Q: The target is calpastatin from Pseudomonadota: MGDLRRFVEAQAPVYATALAELKAGHKQSHWMWFVFPQLKALGRSSMAQFYGLHDLIEAHSYWSHPVLGPRLKECVLAVLEVPSKTAHEIFGSPDDLKFCSCLTLFEQVSPDECFGVALERFYGGRRDEKTMALSEDRPTR

The starting binder is a nanobody: QVQLQESGGGLVQAGGSLRLSCAVSGIIFSPYIMYWYRQAPGKQRELVAIIAISGTTVYADSAKGRFTISRDNTKNTVYLQMDNLKPEDTAVYYCNAQTDLGSYWGQGTQVTVSS

Predicted starting complex, target first:
């Protein structure tokens, strides 16, 4: 289990820039790992391991965090408000796949929020199957 | 060509209700993700609500608990039910459809909430 401070600290110098790039519909700088986190088990790189969320419990903690949860929602809504672009056009490859993984994870955390709508708009309602499988194999709590 | 026409705006007293409609023509309605926005004088346009093809909804914090977005695919129409209206809800309300072909806007309908 990681310390959520790693996200707060990583975002602090770049969050305004990240949000502006999302609102413009074109990701240009490197913040994907800690703005749209995914499960640790999905990647092997040092960045994927450091910023990967361990499980649904840590994802719930991220969502409930008074800074990180509101920021995640703000970012997803900013992406949803980008007209006429695909996830690939906004994020490029492979960050468009990381966005899908993040949305899939946080839909499990909060199904009545913006995550499902974003999956419908950008991925035809498809979820990231690896994330679904890793989440379903976990005992709740 | 896709056309969107909002209706149902008007003058209402605080605490009252209005139901806005957005009629969509020129495209099969069910593939669209539909958005409601509003713009008050001198302010930036802001998101109010989104409804996905499946019927899944998202609300801005200002709208939660008071506004309900819905869609009727047989009429190609999206609705915004606005309850417990407040003077700060005064704005022009716009519907927006996101499709594979582009983004389409209506001309807007004025909602005025008197105190």
């Amino acid at each position: 289990m990681g310390d959520l401070r790693r996200f707060v600290e990583a975002q602090a110098p770049v969050y305004a820039t990240a949000l502006a790039e999302l609102k413009a519909g074109h990701k240009q700088s490197h913040w994907m790992w800690f703005v749209f986190p995914q499960l640790k088990a999905l990647g092997r790189s040092s960045m994927a391991q450091f910023y990967g969320l361990h499980d649904l419990i840590e994802a719930h903690s991220y969502w409930s965090h008074p800074v990180l949860g509101p920021r995640l929602k703000e970012c997803v809504l900013a992406v949803l408000e980008v007209p006429s672009k695909t996830a690939h056009e906004i994020f490029g490859s492979p960050d468009d796949l990381k966005f899908c993984s993040c949305l899939t994870l946080f839909e499990q955390v909060s199904p009545d929020e913006c995550f499902g709508v974003a999956l419908e708009r950008f991925y035809g309602g498809r979820r990231d199957e690896k994330t679904m499988a890793l989440s379903e194999d976990r005992p709740t709590r | 060509q896709v056309q969107l026409q909002e209706s149902g705006g008007g003058l209402v007293q605080a605490g009252g209700s209005l139901r806005l409609s957005c009629a969509v023509s020129g495209i099969i309605f069910s593939p669209y993700i539909m958005y409601w926005y509003r713009q008050a004088p001198g302010k930036q346009r802001e998101l109010v609500a989104i409804i996905a093809i499946s019927g899944t909804t998202v609300y801005a914090d200002s709208a939660k608990g008071r506004f309900t977005i819905s869609r009727d695919n047989t009429k190609n129409t999206v609705y915004l039910q606005m309850d417990n209206l407040k003077p700060e809800d005064t704005a022009v309300y716009y519907c927006n459809a996101q499709t594979d072909l582009g983004s389409y806007w209506g001309q807007g309908t004025q909602v005025t909430v008197s105190s």

A: All structures and outcomes here come from computation, not from measurement.

Q: Numbering sequentially along each chain, what does the binder substitution Thr56Ile in CDR2 do?

A: It leaves predicted affinity about the same. Threonine rests against target Val117, and isoleucine keeps that contact while adding target Gly116. Elsewhere, binder Lys64 loses its salt bridge to target Glu113, so gain and loss may cancel. The starting sequence remains the working design.

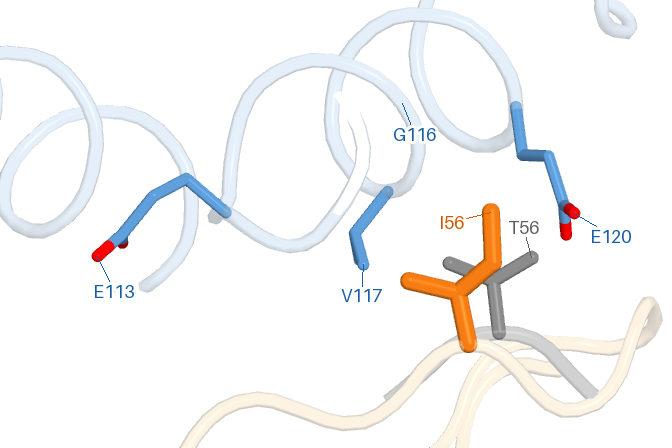
Thr56Ile beside target Gly116 and Val117, with the old side chain gray, the new one orange and target residues blue. Throughout, dashed lines are the polar contacts of just the one model drawn; the text counts only contacts that most of the models share.

Q: What about Ile53Arg, in the same loop?

A: It is predicted to bind worse and is set aside. The backbone of binder Ile53 hydrogen-bonds to target Glu120, whereas Arg53 only grazes that residue. An arginine near a glutamate might suggest a salt bridge, but opposite charges also need suitable geometry, and none forms.

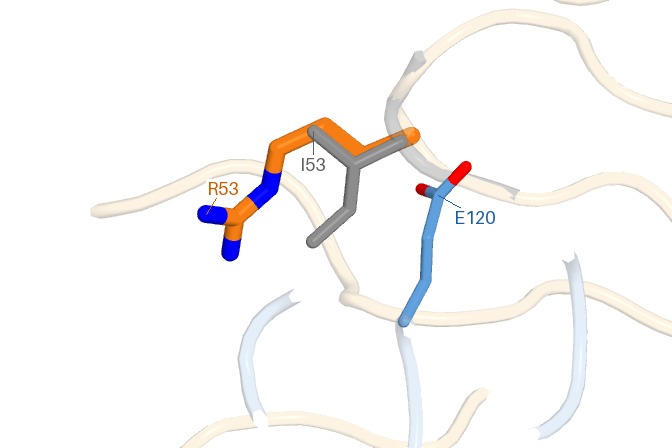
Ile53Arg beside target Glu120.

Q: And Ala52Tyr in CDR2 with Ser103Trp in CDR3?

A: The pair ranks far lower and is dropped. Binder Ala52 sits against target Val117, and binder Ser103 brushes target Pro83 and Ser84. With the aromatic rings in place, the nanobody cannot be positioned reliably. Crowding is plausible, though either substitution could be responsible.

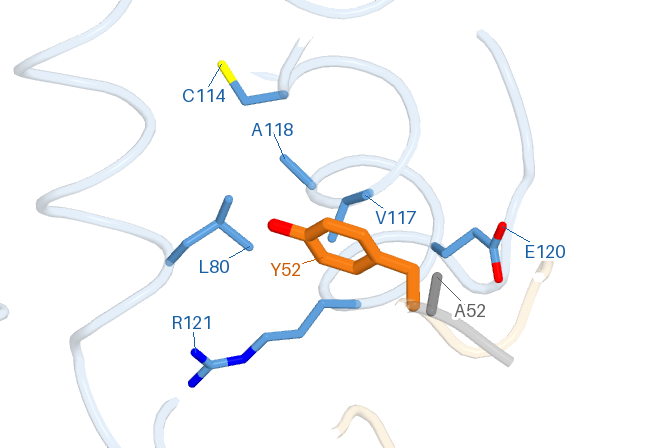
Ala52Tyr, overlaid on the earlier pose, near target Val117, Glu120 and Arg121.

Q: How do Tyr35Phe, Ser54Ile and Tyr59Asn fare together?

A: By the model, this variant is far less likely to bind, so the working design stands. In CDR1, Tyr35 hydrogen-bonds to the target's Leu80 backbone and Arg121. In CDR2, Ser54 bonds to target Glu120, while Tyr59 hardly reaches target Lys73. The variant has no dependable pose, but removing the hydroxyls at binder positions 35 and 54 may well cost hydrogen bonds.

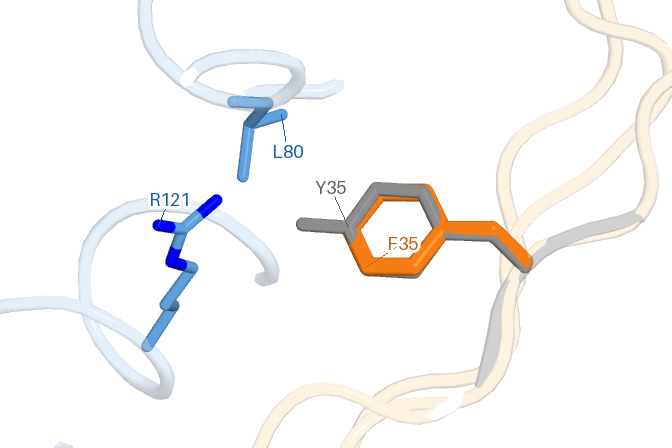
Tyr35Phe, overlaid on the earlier pose, with target Leu80 and Arg121.

Q: What comes of Val58Ile in CDR2 with Asp100Pro in CDR3?

A: They are expected to enhance affinity, and both enter the working design. Binder Val58 lies against target Cys114 and Val117, and the larger isoleucine also reaches target Leu77, perhaps filling this hydrophobic patch better. Neither residue at binder position 100 makes a steady contact, although proline could stiffen the loop, so the credit cannot be divided. Binder Ser103 also settles against target Ser84, while binder Ile50 leaves target Leu80 and binder Lys64 loses its salt bridge.

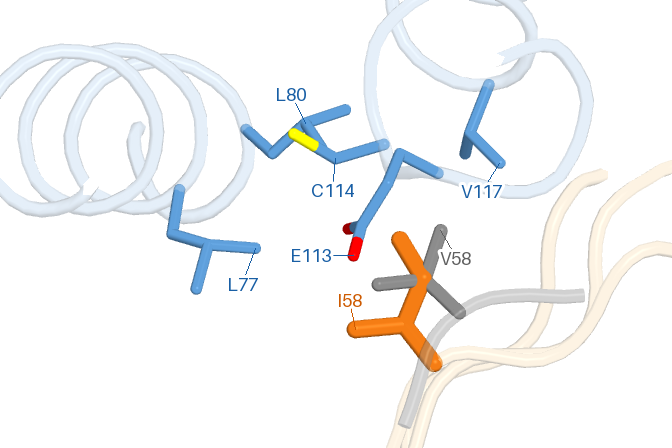
Val58Ile among target Leu77, Cys114 and Val117.

Q: What does Ile53Arg do on this background?

A: It ranks far lower and is not kept. Again the backbone hydrogen bond to target Glu120 gives way to a glancing touch. Binder Tyr35 also stops packing against target Leu80, suggesting a disturbance beyond CDR2.

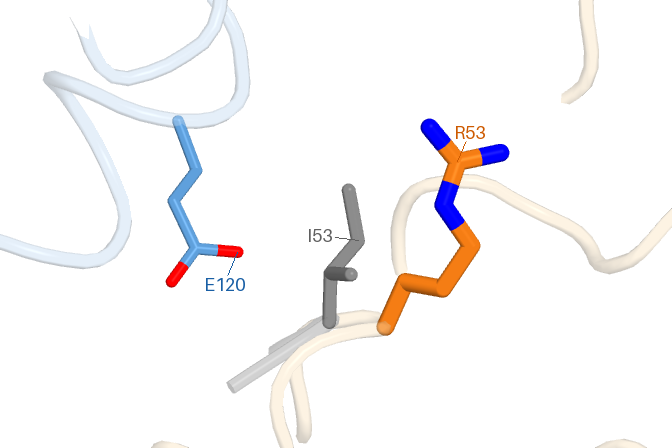
Ile53Arg near target Glu120.

Q: Suppose Ile53Arg comes with Thr56Ile and, in CDR3, Thr99Arg?

A: The trio is predicted to bind worse and is discarded. This time binder position 53 keeps its backbone bond to target Glu120, and position 56 stays on target Val117. Binder Arg99 skims target Arg121, where threonine has no steady contact. Binder Pro100 gains contact with target Arg121 and Phe122, but binder Tyr35 loses its packing on target Leu80. These mixed changes do not clearly explain the decline.

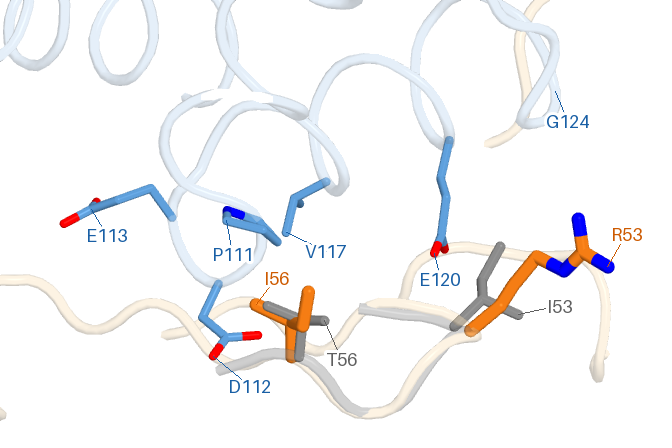
Thr56Ile and Ile53Arg with target Val117 and Glu120.

Q: And Thr56Ile and Thr99Arg with Pro31Asn in CDR1?

A: This combination ranks higher and becomes the working design. Binder Ile56 reaches target Asp112 as well as Val117, binder Arg99 again just skims target Arg121, and position 31 has no stable contact before or after. Binder Ile53 now leans on target Glu120, and binder Pro100 on target Arg121.

As in the previous round, binder Tyr37 gains a bond to the target's Glu81 backbone, binder Lys64 is no longer near the like-charged target Lys73, and binder Tyr35 loses its packing. Those shared changes cannot explain the opposite outcomes. Keeping Ile53 probably matters, though Asn31 may contribute.

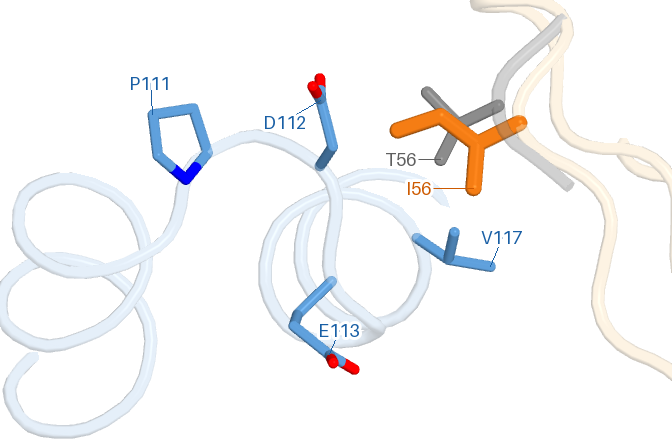
Thr56Ile beside target Asp112 and Val117.

Q: What happens with Tyr35Asn, Ser54Thr and Leu101Tyr?

A: They are expected to reduce affinity sharply, and none is retained. Binder Thr54 preserves serine's bonds to target Glu120, and Tyr101 in CDR3 gains contact with target Thr86. The short Asn35, however, loses tyrosine's bonds to target Leu80 and Arg121, the likeliest cause. Binder Ile56 also parts from target Asp112, and binder Pro100 from target Arg121.

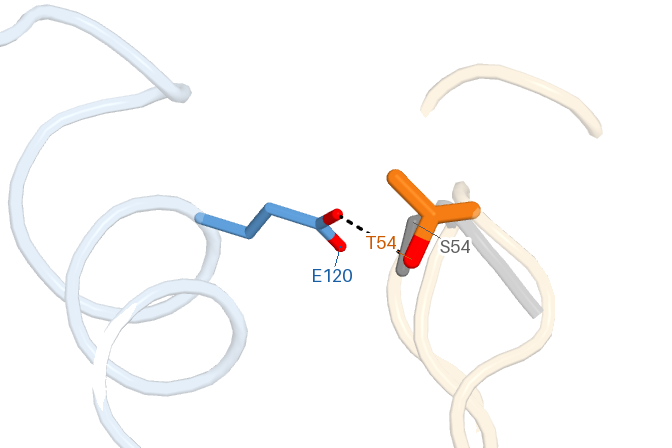
Ser54Thr beside target Glu120.

Q: How about Ile33Val alone, in CDR1?

A: It is predicted to bind better and is carried forward. Both side chains nestle against target Glu120 and Arg121, so the contacts do not reveal why. Valine, one carbon smaller, may fit more easily against that helix.

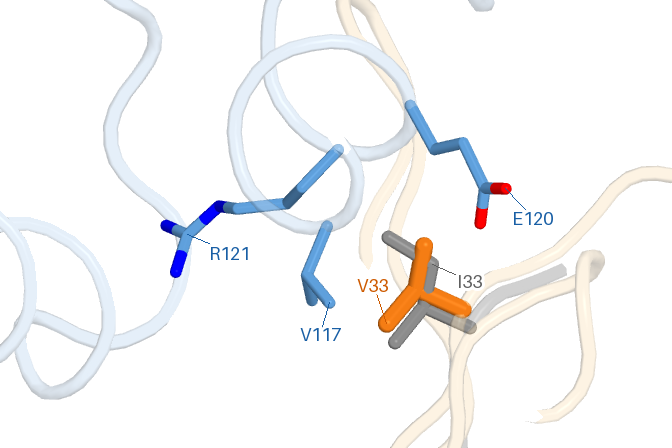
Ile33Val with target Val117, Glu120 and Arg121.

Q: What do Ala52Leu and Ile58Arg do?

A: They make binding far less likely, by the model, and are dropped. Binder Ala52 touches target Val117, and binder Ile58 covers target Leu77, Cys114 and Val117. No trustworthy arrangement emerges for the variant. Leucine may crowd a tight spot, or arginine may bring charge into a nonpolar patch.

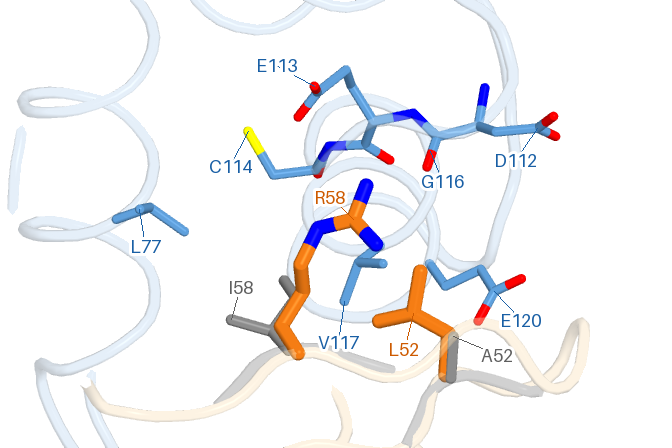
Ile58Arg and Ala52Leu, overlaid on the earlier pose, near target Leu77, Cys114 and Val117.

Q: And Tyr35Asp by itself?

A: It is predicted to bind far worse, so tyrosine stays. In the working design, Tyr35 lies against target Leu80 and bonds to its backbone and to target Arg121. Aspartate holds none of these contacts and is probably too short, despite a charge that could attract arginine. Binder Ile50 gains contact with target Leu80, but CDR3 loosens: Gln98 loses its bonds to target Ser84 and Arg121, and Ser103 its packing on target Ser84.

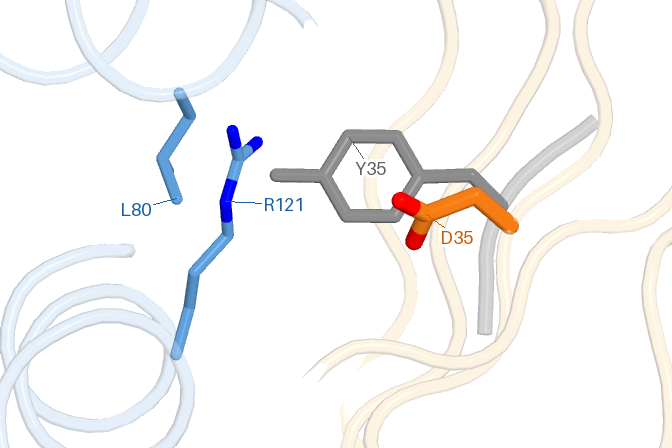
Tyr35Asp with target Leu80 and Arg121.

Q: What about Tyr35Leu with Leu101Phe?

A: This pair ranks lower and is left behind. Binder Leu35 makes only faint contact with target Leu80 and Arg121, and its side chain cannot hydrogen-bond. Binder Gln98 also loses its bond to the target's Ser84 backbone. Binder Phe101 meets target Thr86 more fully than leucine does, and binder Ile50 reaches target Leu80, apparently without making up the loss.

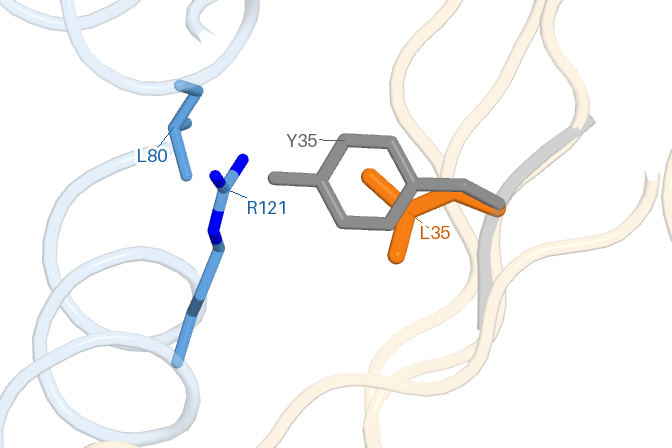
Tyr35Leu with target Leu80 and Arg121.

Q: How do Gln98Glu and Ser103Lys in CDR3 turn out?

A: They are expected to reduce affinity greatly and are not adopted. Binder Glu98 turns glutamine's hydrogen bond and packing with target Arg121 into a salt bridge, binder Lys103 adds one with target Glu89, and both positions still engage target Ser84. Yet binder Tyr35 loses its bond to the target's Leu80 backbone. That loss, with the cost of stripping water from charged groups, may outweigh the new pairings.

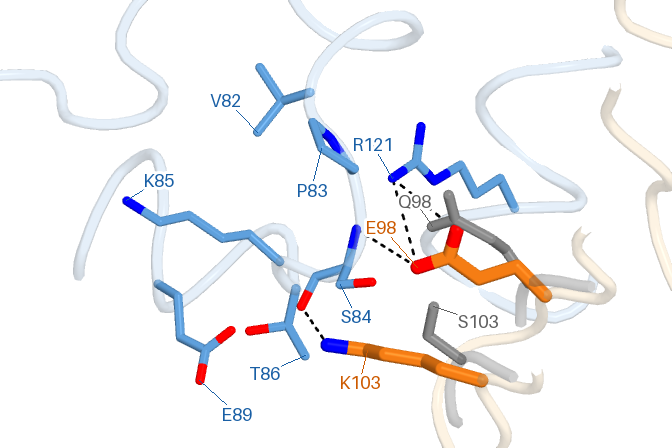
Gln98Glu and Ser103Lys among target Ser84, Glu89 and Arg121.

Q: How does Ile53Arg fare in the present working design?

A: It is predicted to bind worse, so isoleucine remains. Both residues rest on target Glu120 and bond to it through the backbone, leaving the decline unexplained by contacts.

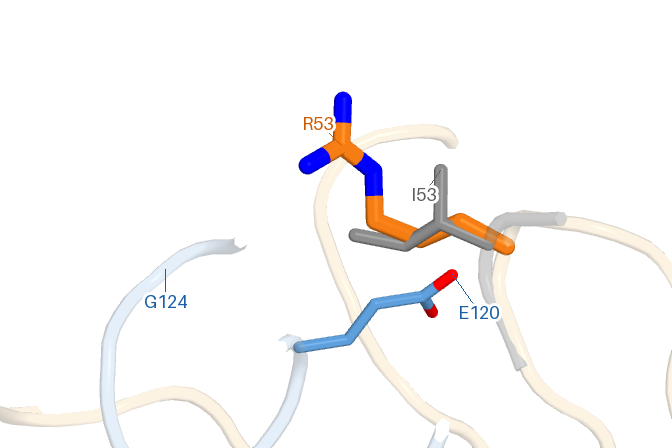
Ile53Arg near target Glu120 and Gly124.

Q: And Ser54Thr with Ile56Asn?

A: The variant ranks lower and is set aside. Binder Thr54 bonds to target Glu120 through its side chain, in place of serine's backbone bond. Binder Asn56 touches target Glu113, giving up isoleucine's hold on target Asp112 and Val117. Losing nonpolar contact with that valine may matter, but this round does not separate the substitutions.

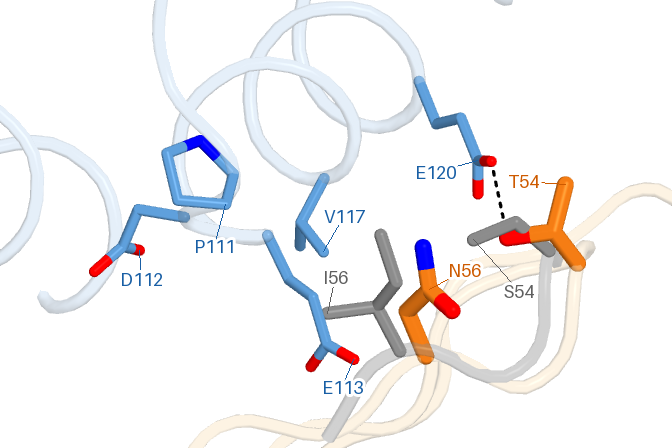
Ile56Asn and Ser54Thr with target Asp112, Glu113, Val117 and Glu120.

Q: Which design is best overall?

A: The working design, with Pro31Asn, Ile33Val, Thr56Ile, Val58Ile, Thr99Arg and Asp100Pro, ranks far higher than the start and has a confidently predicted interface: QVQLQESGGGLVQAGGSLRLSCAVSGIIFSNYVMYWYRQAPGKQRELVAIIAISGITIYADSAKGRFTISRDNTKNTVYLQMDNLKPEDTAVYYCNAQRPLGSYWGQGTQVTVSS

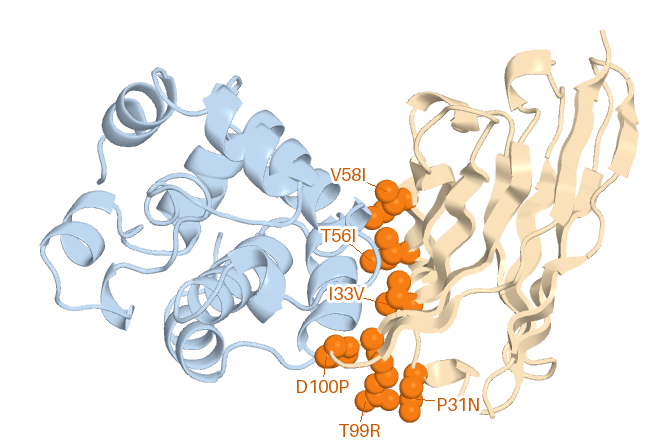
The final complex, with the target pale blue, the binder pale orange and side chains that differ from the start as orange spheres.

Q: What does this target want from a binder?

A: The predictions favor tyrosine at binder position 35, spanning target Leu80 and Arg121, with a compact valine at 33. In CDR2 they favor a small Ala52 and nonpolar Ile56 and Ile58 around target Val117, while the backbones of Ile53 and Ser54 hold target Glu120.

In CDR3, neutral, polar Gln98 and Ser103 bond to target Ser84, and Pro100 lies along target Arg121 to Gly124. Framework Tyr37, Leu47 and Trp105 cover target Glu81, Pro83 and Ser84, though no round varies them.

The predictions argue against replacing binder Tyr35 or putting arginine at 53. Less certainly, since these come only in combination, they disfavor bulk at 52, asparagine at 56 and charge at 58, 98 or 103, even where a salt bridge can form.